Biochemist: The target is an Amphi-Trp domain-containing protein from a SAR202 cluster bacterium: MNTSDSNEKSKVDSEFQKYSLVGSPFKDQLKELDRLIEKTKSGTNIQIETDQENLIAIAPMKAMQGKLKCSISKSETNNWLLKLKIN

The starting minibinder is: SKSAIPKFIKEMFQEVAVKSKDPKKKEVGQLVWDRLTDFLVENSDEKDDKVKLKRLLKTIREVIKELKEKFPDKSSEIVKILEDFVEKNSQ

Modelled complex:
């Protein structure tokens, strides 16, 4: 019965701390993105789900200004996933 | 939404991000980036697309003026892009 839970030993994508901004106003999402960029600079890999296409338009340059890598993909719920990590 | 605003915003931020690797264009791109980000902060909650577009056009005209004043020799390409958007959407 408990044999199916051995999958949790994988570390690859589990090293991203996950945040969701879905449903928040754009202004609040932008503030949180700035905070999470600073947290990424401290060594934590961060994944952010957002429903705001305008946030995804802004994020690559903000990440580059913070010397971070930024990748963008679609989530399972048809939102966007933004992954941040140190270069 | 199907308005011209989301497409313009996406394309302009992409243009700025691509061009920011060129030191000659970085200051011009940064000004445009800052002004469009401010526009989004102040206006993303506005649900009336006609009001939002009117405010965007005002912002763009101010950006055009500032670019011509601060970067007359470096800004002509992006000014043309902004002027074209204003012309198409002021009808």
């Amino acid at each position: 019965m408990n044999t199916s839970d051995s999958n949790e030993k994988s570390k690859v994508d589990s090293e991203f701390q996950k945040y969701s901004l879905v449903g928040s106003p754009f202004k609040d999402q932008l503030k949180e993105l700035d905070r999470l960029i600073e947290k990424t600079k401290s060594g934590t890999n961060i994944q952010i789900e957002t429903d705001q296409e305008n946030l995804i338009a802004i994020a690559p340059m903000k990440a580059m200004q913070g010397k971070l890598k930024c990748s963008i993909s679609k989530s399972e719920t048809n939102n966007w996933l933004l992954k941040l990590k140190i270069n | 939404s199907k308005s011209a605003i989301p497409k313009f915003i996406k394309e302009m931020f992409q243009e700025v991000a691509v061009k920011s690797k060129d030191p000659k264009k970085k200051e011009v791109g940064q000004l445009v980036w800052d002004r469009l980000t401010d526009f989004l902060v102040e206006n993303s909650d506005e649900k009336d697309d006609k009001v939002k577009l009117k405010r965007l056009l005002k912002t763009i005209r101010e950006v055009i003026k500032e670019l011509k004043e601060k970067f007359p020799d470096k800004s002509s390409e992006i000014v043309k892009i902004l002027e074209d958007f204003v012309e198409k959407n002021s009808q």

Where do they meet?

Structural biologist: The binder's first two helices lie against a mostly helical site, including the target's Phe26, Lys27 and the stretch from Glu53 to Gln65. All structures and outcomes here come from prediction, not measurement.

Biochemist: Binder Val41, in helix 2, touches target Lys27, and Ser44, in the following loop, touches target Phe26. Do glutamate in place of Val41 and tyrosine in place of Ser44 make it stickier?

Structural biologist: No, it is predicted to be less sticky, with no reliable pose. Glutamate could in principle pair with lysine, but it sacrifices a nonpolar surface, and tyrosine adds bulk. Either might be responsible.

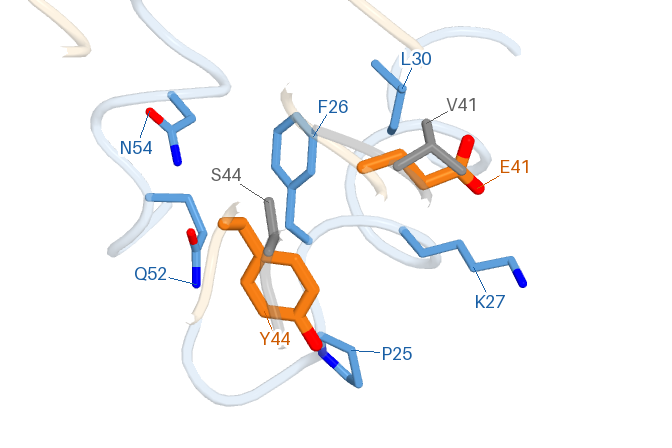
Glutamate at 41 and tyrosine at 44 near target Phe26 and Lys27, with old side chains gray, new ones orange and target residues blue. These views use one predicted model apiece and draw its polar contacts as dashes; the text follows the consensus of the predictions, so the two can differ.

Biochemist: Binder Lys10 forms a salt bridge with target Glu53, while Val16 touches target Met61 and Leu40 touches target Phe26 and Asn54. How would you categorise glutamate, serine and methionine in their respective places?

Structural biologist: Affinity-reducing, by prediction, and the docking becomes uncertain. Glutamate may repel the former salt-bridge partner, though all three replacements are suspects.

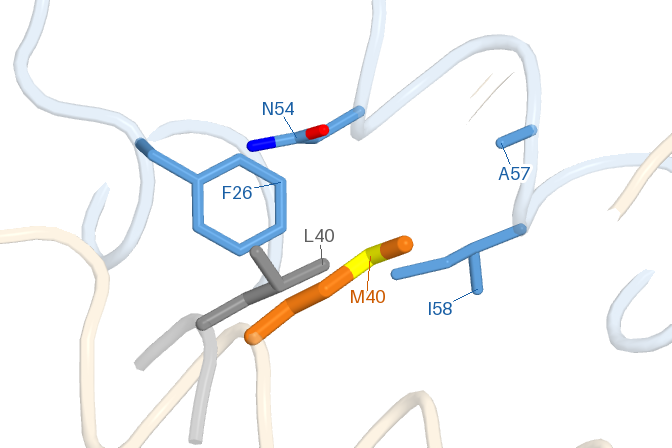
Methionine at 40 near target Phe26, Asn54 and Ile58.

Biochemist: Back to the pair facing target Lys27 and Phe26. With isoleucine in place of both Val41 and Ser44, does the binder retain less affinity?

Structural biologist: Yes, less is predicted, and no convincing complex emerges. Both pairs tried here add bulk, so this edge may be short of room.

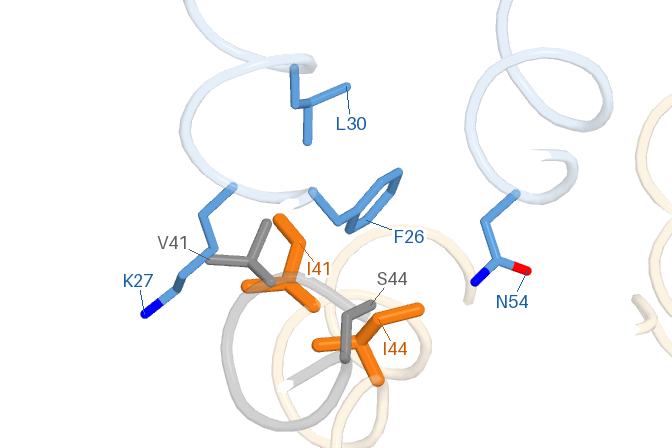
Isoleucines at 41 and 44 near target Phe26 and Lys27.

Biochemist: Asp45, in the binder's loop, just grazes target Pro25. Any penalty from tryptophan in its place?

Structural biologist: Yes, a predicted penalty, with no dependable pose. A large ring may be hard to accommodate at this rim. The starting design remains the current lead.

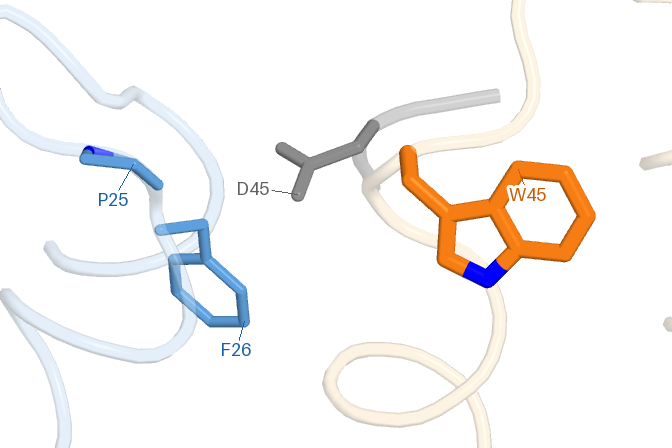
Tryptophan at 45 near target Pro25 and Phe26.

Biochemist: Lys2, in the binder's opening loop, has no lasting target contact. Would leucine in its place bind any differently?

Structural biologist: Yes, more strongly in the prediction, making this the current lead. The pose shifts, and Leu2 settles against target Glu53, Ile56 and Trp80, probably covering a greasy patch that suits lysine poorly. Binder Ser3 gains hydrogen bonds to target Glu53 and Pro6 rests against it, while Val16 leaves target Met61.

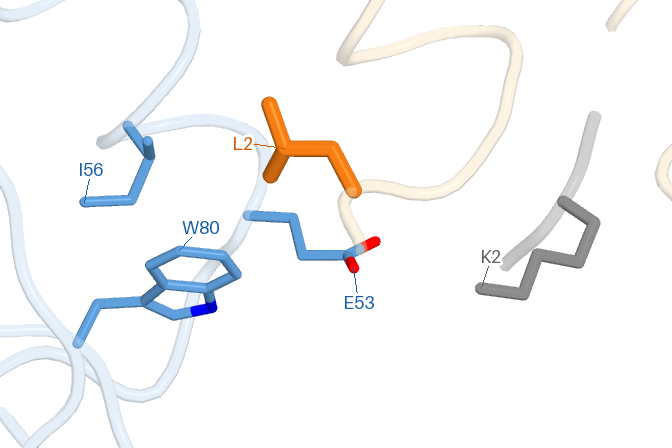
Leucine at 2 near target Glu53, Ile56 and Trp80, with the old binder laid onto the new pose.

Biochemist: So Pro6, in helix 1, now touches target Glu53. Does methionine in place of Pro6 make the binder stickier?

Structural biologist: No, less sticky, as modelled. Met6 reaches target Glu53 and Asn54, and binder Lys10 forms a salt bridge with that glutamate, but Leu2 loses all three partners. That loss probably outweighs the gains.

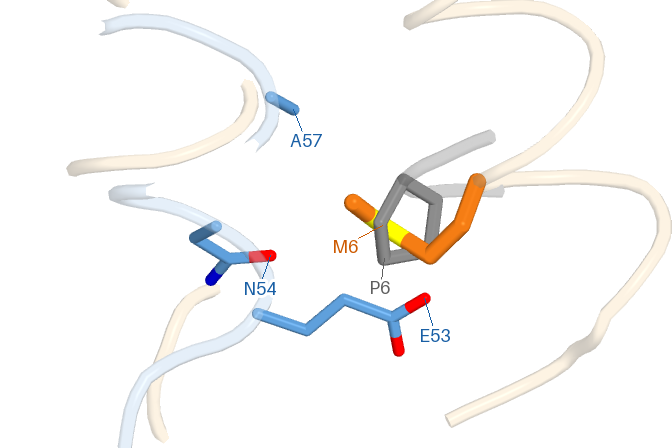
Methionine at 6 near target Glu53, Asn54 and Ala57.

Biochemist: In the current lead, Leu40 lies against target Phe26, Asn54 and Ile58. Which category fits proline in its place?

Structural biologist: Strongly affinity-reducing, by prediction, with no credible docking. Proline lacks the backbone amide hydrogen that a helix needs, so it probably distorts helix 2 as well as removing leucine's packing.

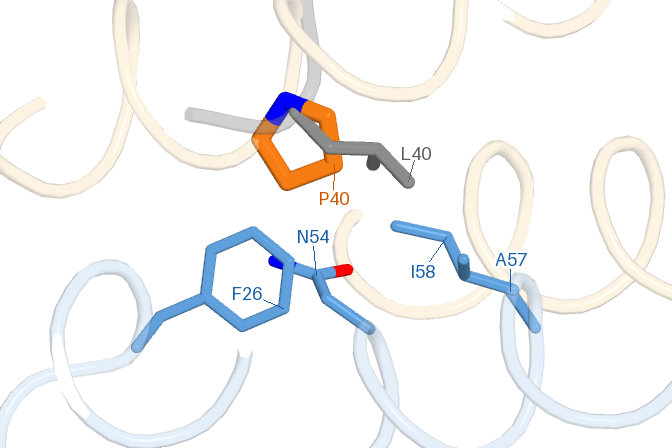
Proline at 40 near target Phe26, Asn54 and Ile58, with the variant laid onto the earlier pose.

Biochemist: In helix 1, Pro6 touches target Glu53, Gln14 has no steady partner, and Ala17 touches target Met61 and Met64. With glutamine, glutamate and serine in their respective places, is less affinity retained?

Structural biologist: Yes, far less is predicted, and the pose is unresolved. Extra polarity may suit this largely nonpolar face badly, but I can't single out one replacement.

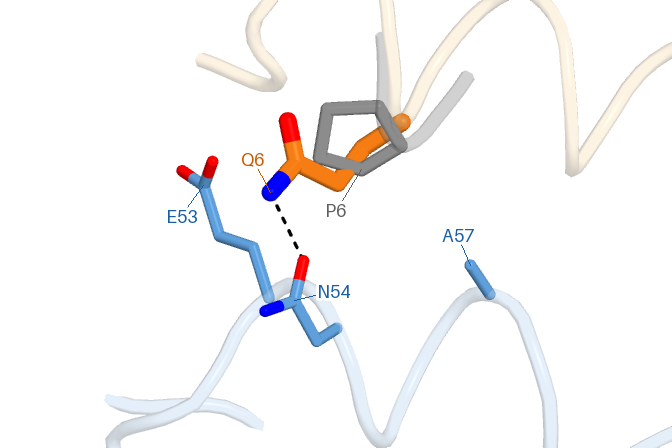
Glutamine at 6 near target Glu53, Asn54 and Ala57.

Biochemist: Take Ala17 again, against those two methionines, and Ser20, now without a steady contact. Any penalty from glycine in place of Ala17 and alanine in place of Ser20?

Structural biologist: None; it's a predicted bonus, and both replacements enter the current lead. Gly17 only brushes target Met61 and Met64, and Ala20 has no lasting partner, so the contacts don't explain the gain.

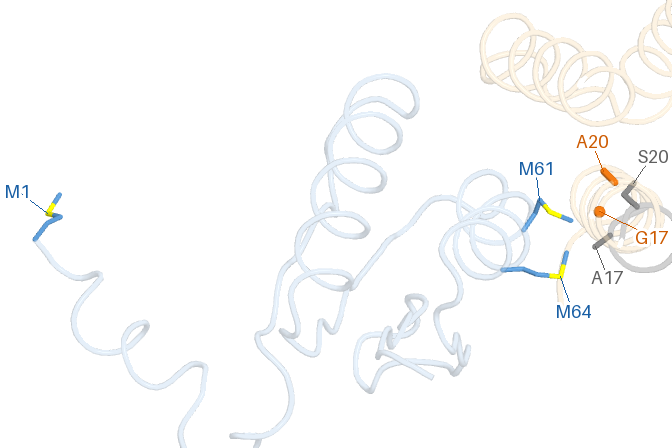
Glycine at 17 and alanine at 20 near target Met61 and Met64.

Biochemist: Binder Ser3 hydrogen-bonds to target Glu53, Phe13 touches target Ala57, Ile58 and Met61, and Lys21 skims target Met64. Would alanine, tryptophan and leucine in their respective places change binding?

Structural biologist: Yes, it is expected to be much weaker, and no trustworthy pose appears. Tryptophan may crowd the centre of the interface, and alanine lacks serine's hydroxyl, but their effects can't be separated.

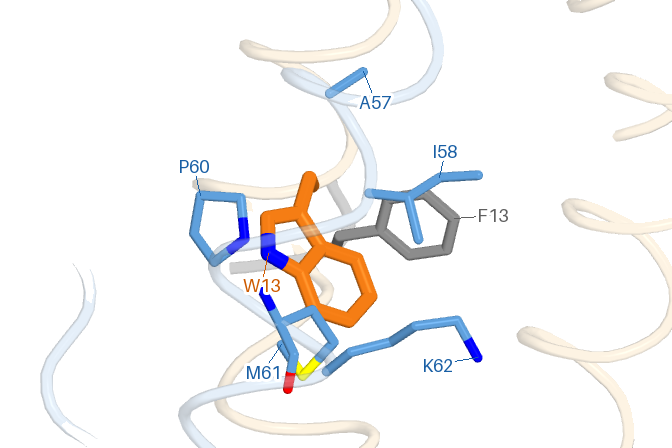
Tryptophan at 13 near target Ala57, Ile58 and Met61, with the variant laid onto the earlier pose.

Biochemist: Pro6 still rests on target Glu53. Does leucine in its place make the binder stickier?

Structural biologist: Yes, stickier in the model, and it becomes the current lead. Leu6 touches target Glu53 and Asn54. Binder Gln14 gains target Met61 and Trp33 gains target Ile58, while Ser3 loses its hydrogen bonds and Phe13 leaves the methionine. Met6 reached the same partners in an earlier background, so leucine's advantage may be a compact shape that leaves Leu2 seated.

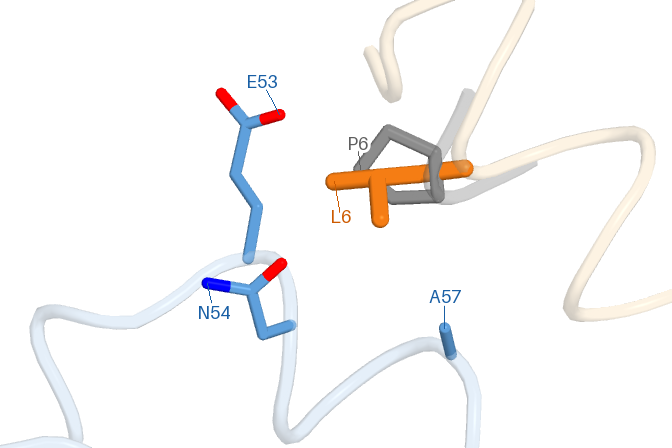
Leucine at 6 near target Glu53, Asn54 and Ala57.

Biochemist: Phe13 now touches target Ala57 and Ile58, while Lys21 and Val28 lack steady contacts. How do you classify leucine in place of both Phe13 and Lys21, with alanine in place of Val28?

Structural biologist: As sharply affinity-reducing in the prediction. Leu13 keeps only target Ile58, which binder Leu40 also picks up, and neither Leu21 nor Ala28 engages. The smaller side chain at 13 may leave a gap, though Ala28 could also unsettle the binder's fold.

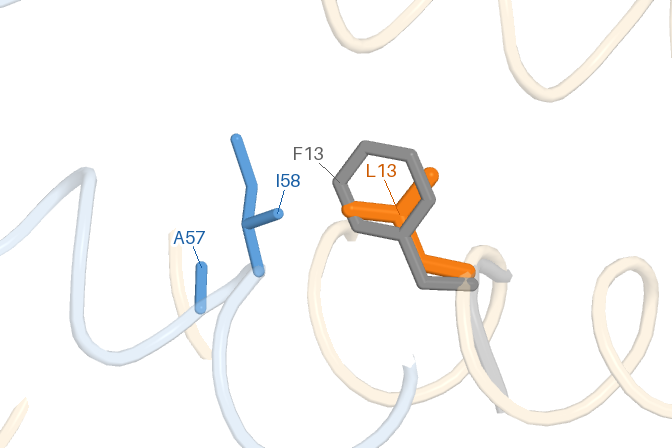
Leucine at 13 near target Ala57 and Ile58.

Biochemist: Leu67, in the binder's third helix, has no target partner. Does alanine in its place retain less affinity?

Structural biologist: No, about the same is predicted, probably because Ala67 also lies away from the interface. The current lead keeps Leu67.

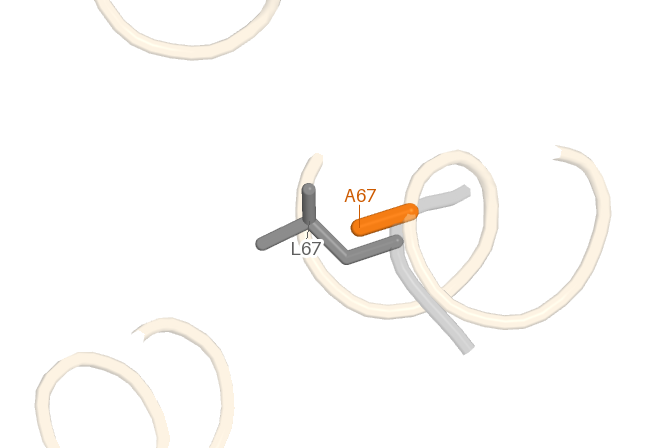
Alanine at 67, with no target residue close enough to draw.

Biochemist: Trp33, in helix 2, spans target Ile58, Met61, Lys62 and Gln65. Any penalty from leucine in its place?

Structural biologist: Yes, a large predicted penalty. Leu33 keeps only the first two partners, and binder Phe13 loses target Ala57. Binder Lys21 reaches target Met64 and Thr37 reaches target Ile58, but with these neighbours leucine apparently can't make up for the broad ring.

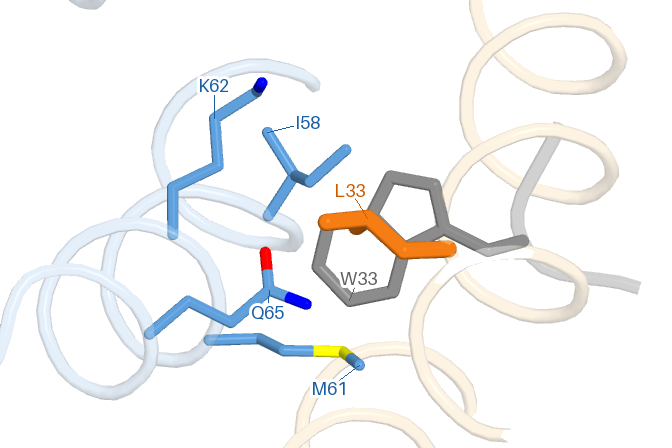
Leucine at 33 near target Ile58, Met61, Lys62 and Gln65.

Biochemist: The current lead still has Trp33 on those four residues, Phe13 on target Ala57 and Ile58, and Lys21 free. Would leucine in place of all three bind any differently?

Structural biologist: Yes, more strongly as computed, giving a new current lead. Leu13 touches target Ile58 and Met61, Leu33 touches both plus Lys62, and Leu21 meets target Met64. Binder Leu6 gains target Ala57, Val16 regains target Met61, and Gln14 moves from that methionine to target Pro60, while Ser44 leaves target Phe26.

Each replacement has already appeared in a much poorer variant. Perhaps shrinking both aromatics together lets the two helices settle against the target, whereas shrinking one leaves an uneven face. Leu21's share isn't isolated.

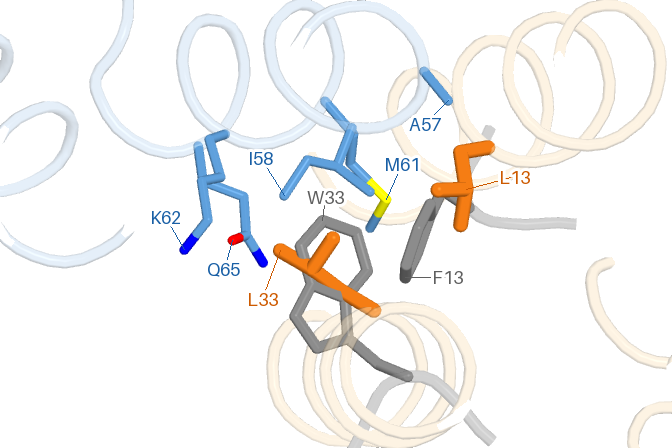
Leucines at 13 and 33 near target Ile58, Met61 and Lys62.

Biochemist: With Leu13 on target Ile58 and Met61, does histidine in its place make the binder stickier?

Structural biologist: No, it is predicted to be less sticky. His13 keeps both partners, but binder Leu6, Gln14 and Val16 lose target Ala57, Pro60 and Met61, respectively. A polar ring probably fits this greasy spot poorly and disturbs helix 1.

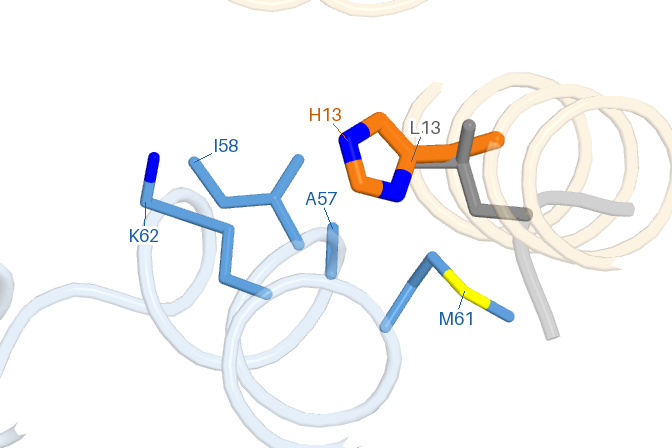
Histidine at 13 near target Ile58 and Met61.

Biochemist: Ile9, in helix 1, touches target Ala57. What category is arginine in its place?

Structural biologist: Affinity-reducing, as modelled. Arg9 keeps that contact and reaches target Ile72, while binder Leu40 and Ser44 regain target Ile58 and Phe26, respectively. But Leu2 loses target Ile56 and Trp80, and Leu6 loses target Ala57. The long, charged side chain seems to dislodge that end of the binder.

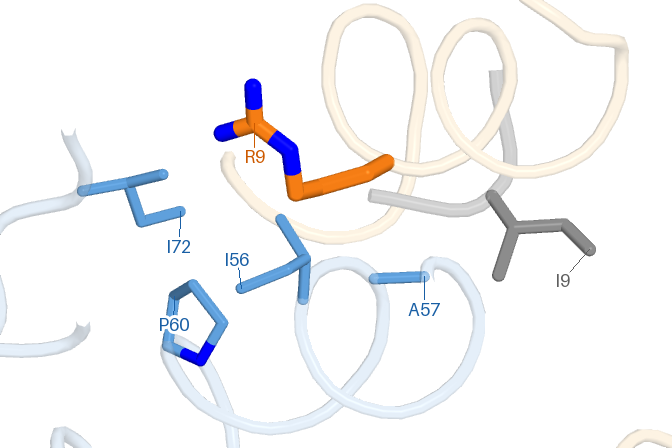
Arginine at 9 near target Ile56, Ala57 and Ile72.

Biochemist: Which design comes out best overall?

Structural biologist: The one with leucine at 2, 6, 13, 21 and 33, plus Gly17 and Ala20. It has a confidently modelled interface and is predicted to bind far better than the start: SLSAILKFIKEMLQEVGVKALDPKKKEVGQLVLDRLTDFLVENSDEKDDKVKLKRLLKTIREVIKELKEKFPDKSSEIVKILEDFVEKNSQ

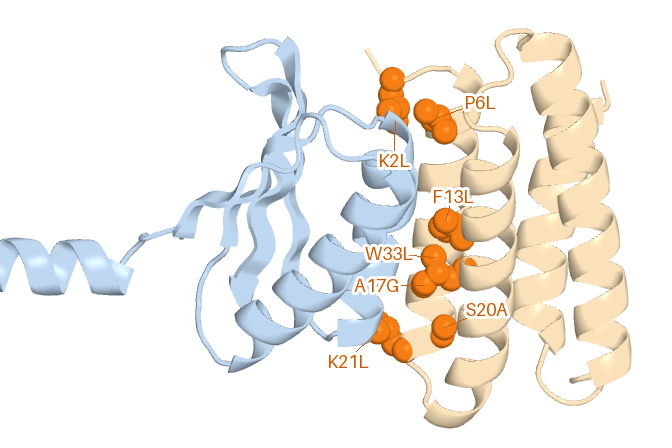
The final complex, with the target pale blue, the binder pale orange and side chains that differ from the start as orange spheres.

Biochemist: So what does this target want?

Structural biologist: The predictions favor a continuous face of medium-sized nonpolar side chains. Binder Leu2 covers target Ile56 and Trp80, Leu6 and Ile9 meet target Ala57, and Leu21 reaches target Met64. Leu13 and Leu33 share target Ile58 and Met61, and are favored together rather than separately. Leu40 and Val41 hold the edge at target Phe26, while Gln30 supplies a hydrogen bond to target Gln65.

They disfavor histidine at 13, arginine at 9, proline at 40, the bulkier replacements tried at 41, 44 and 45, and new contacts that come at the cost of unseating Leu2.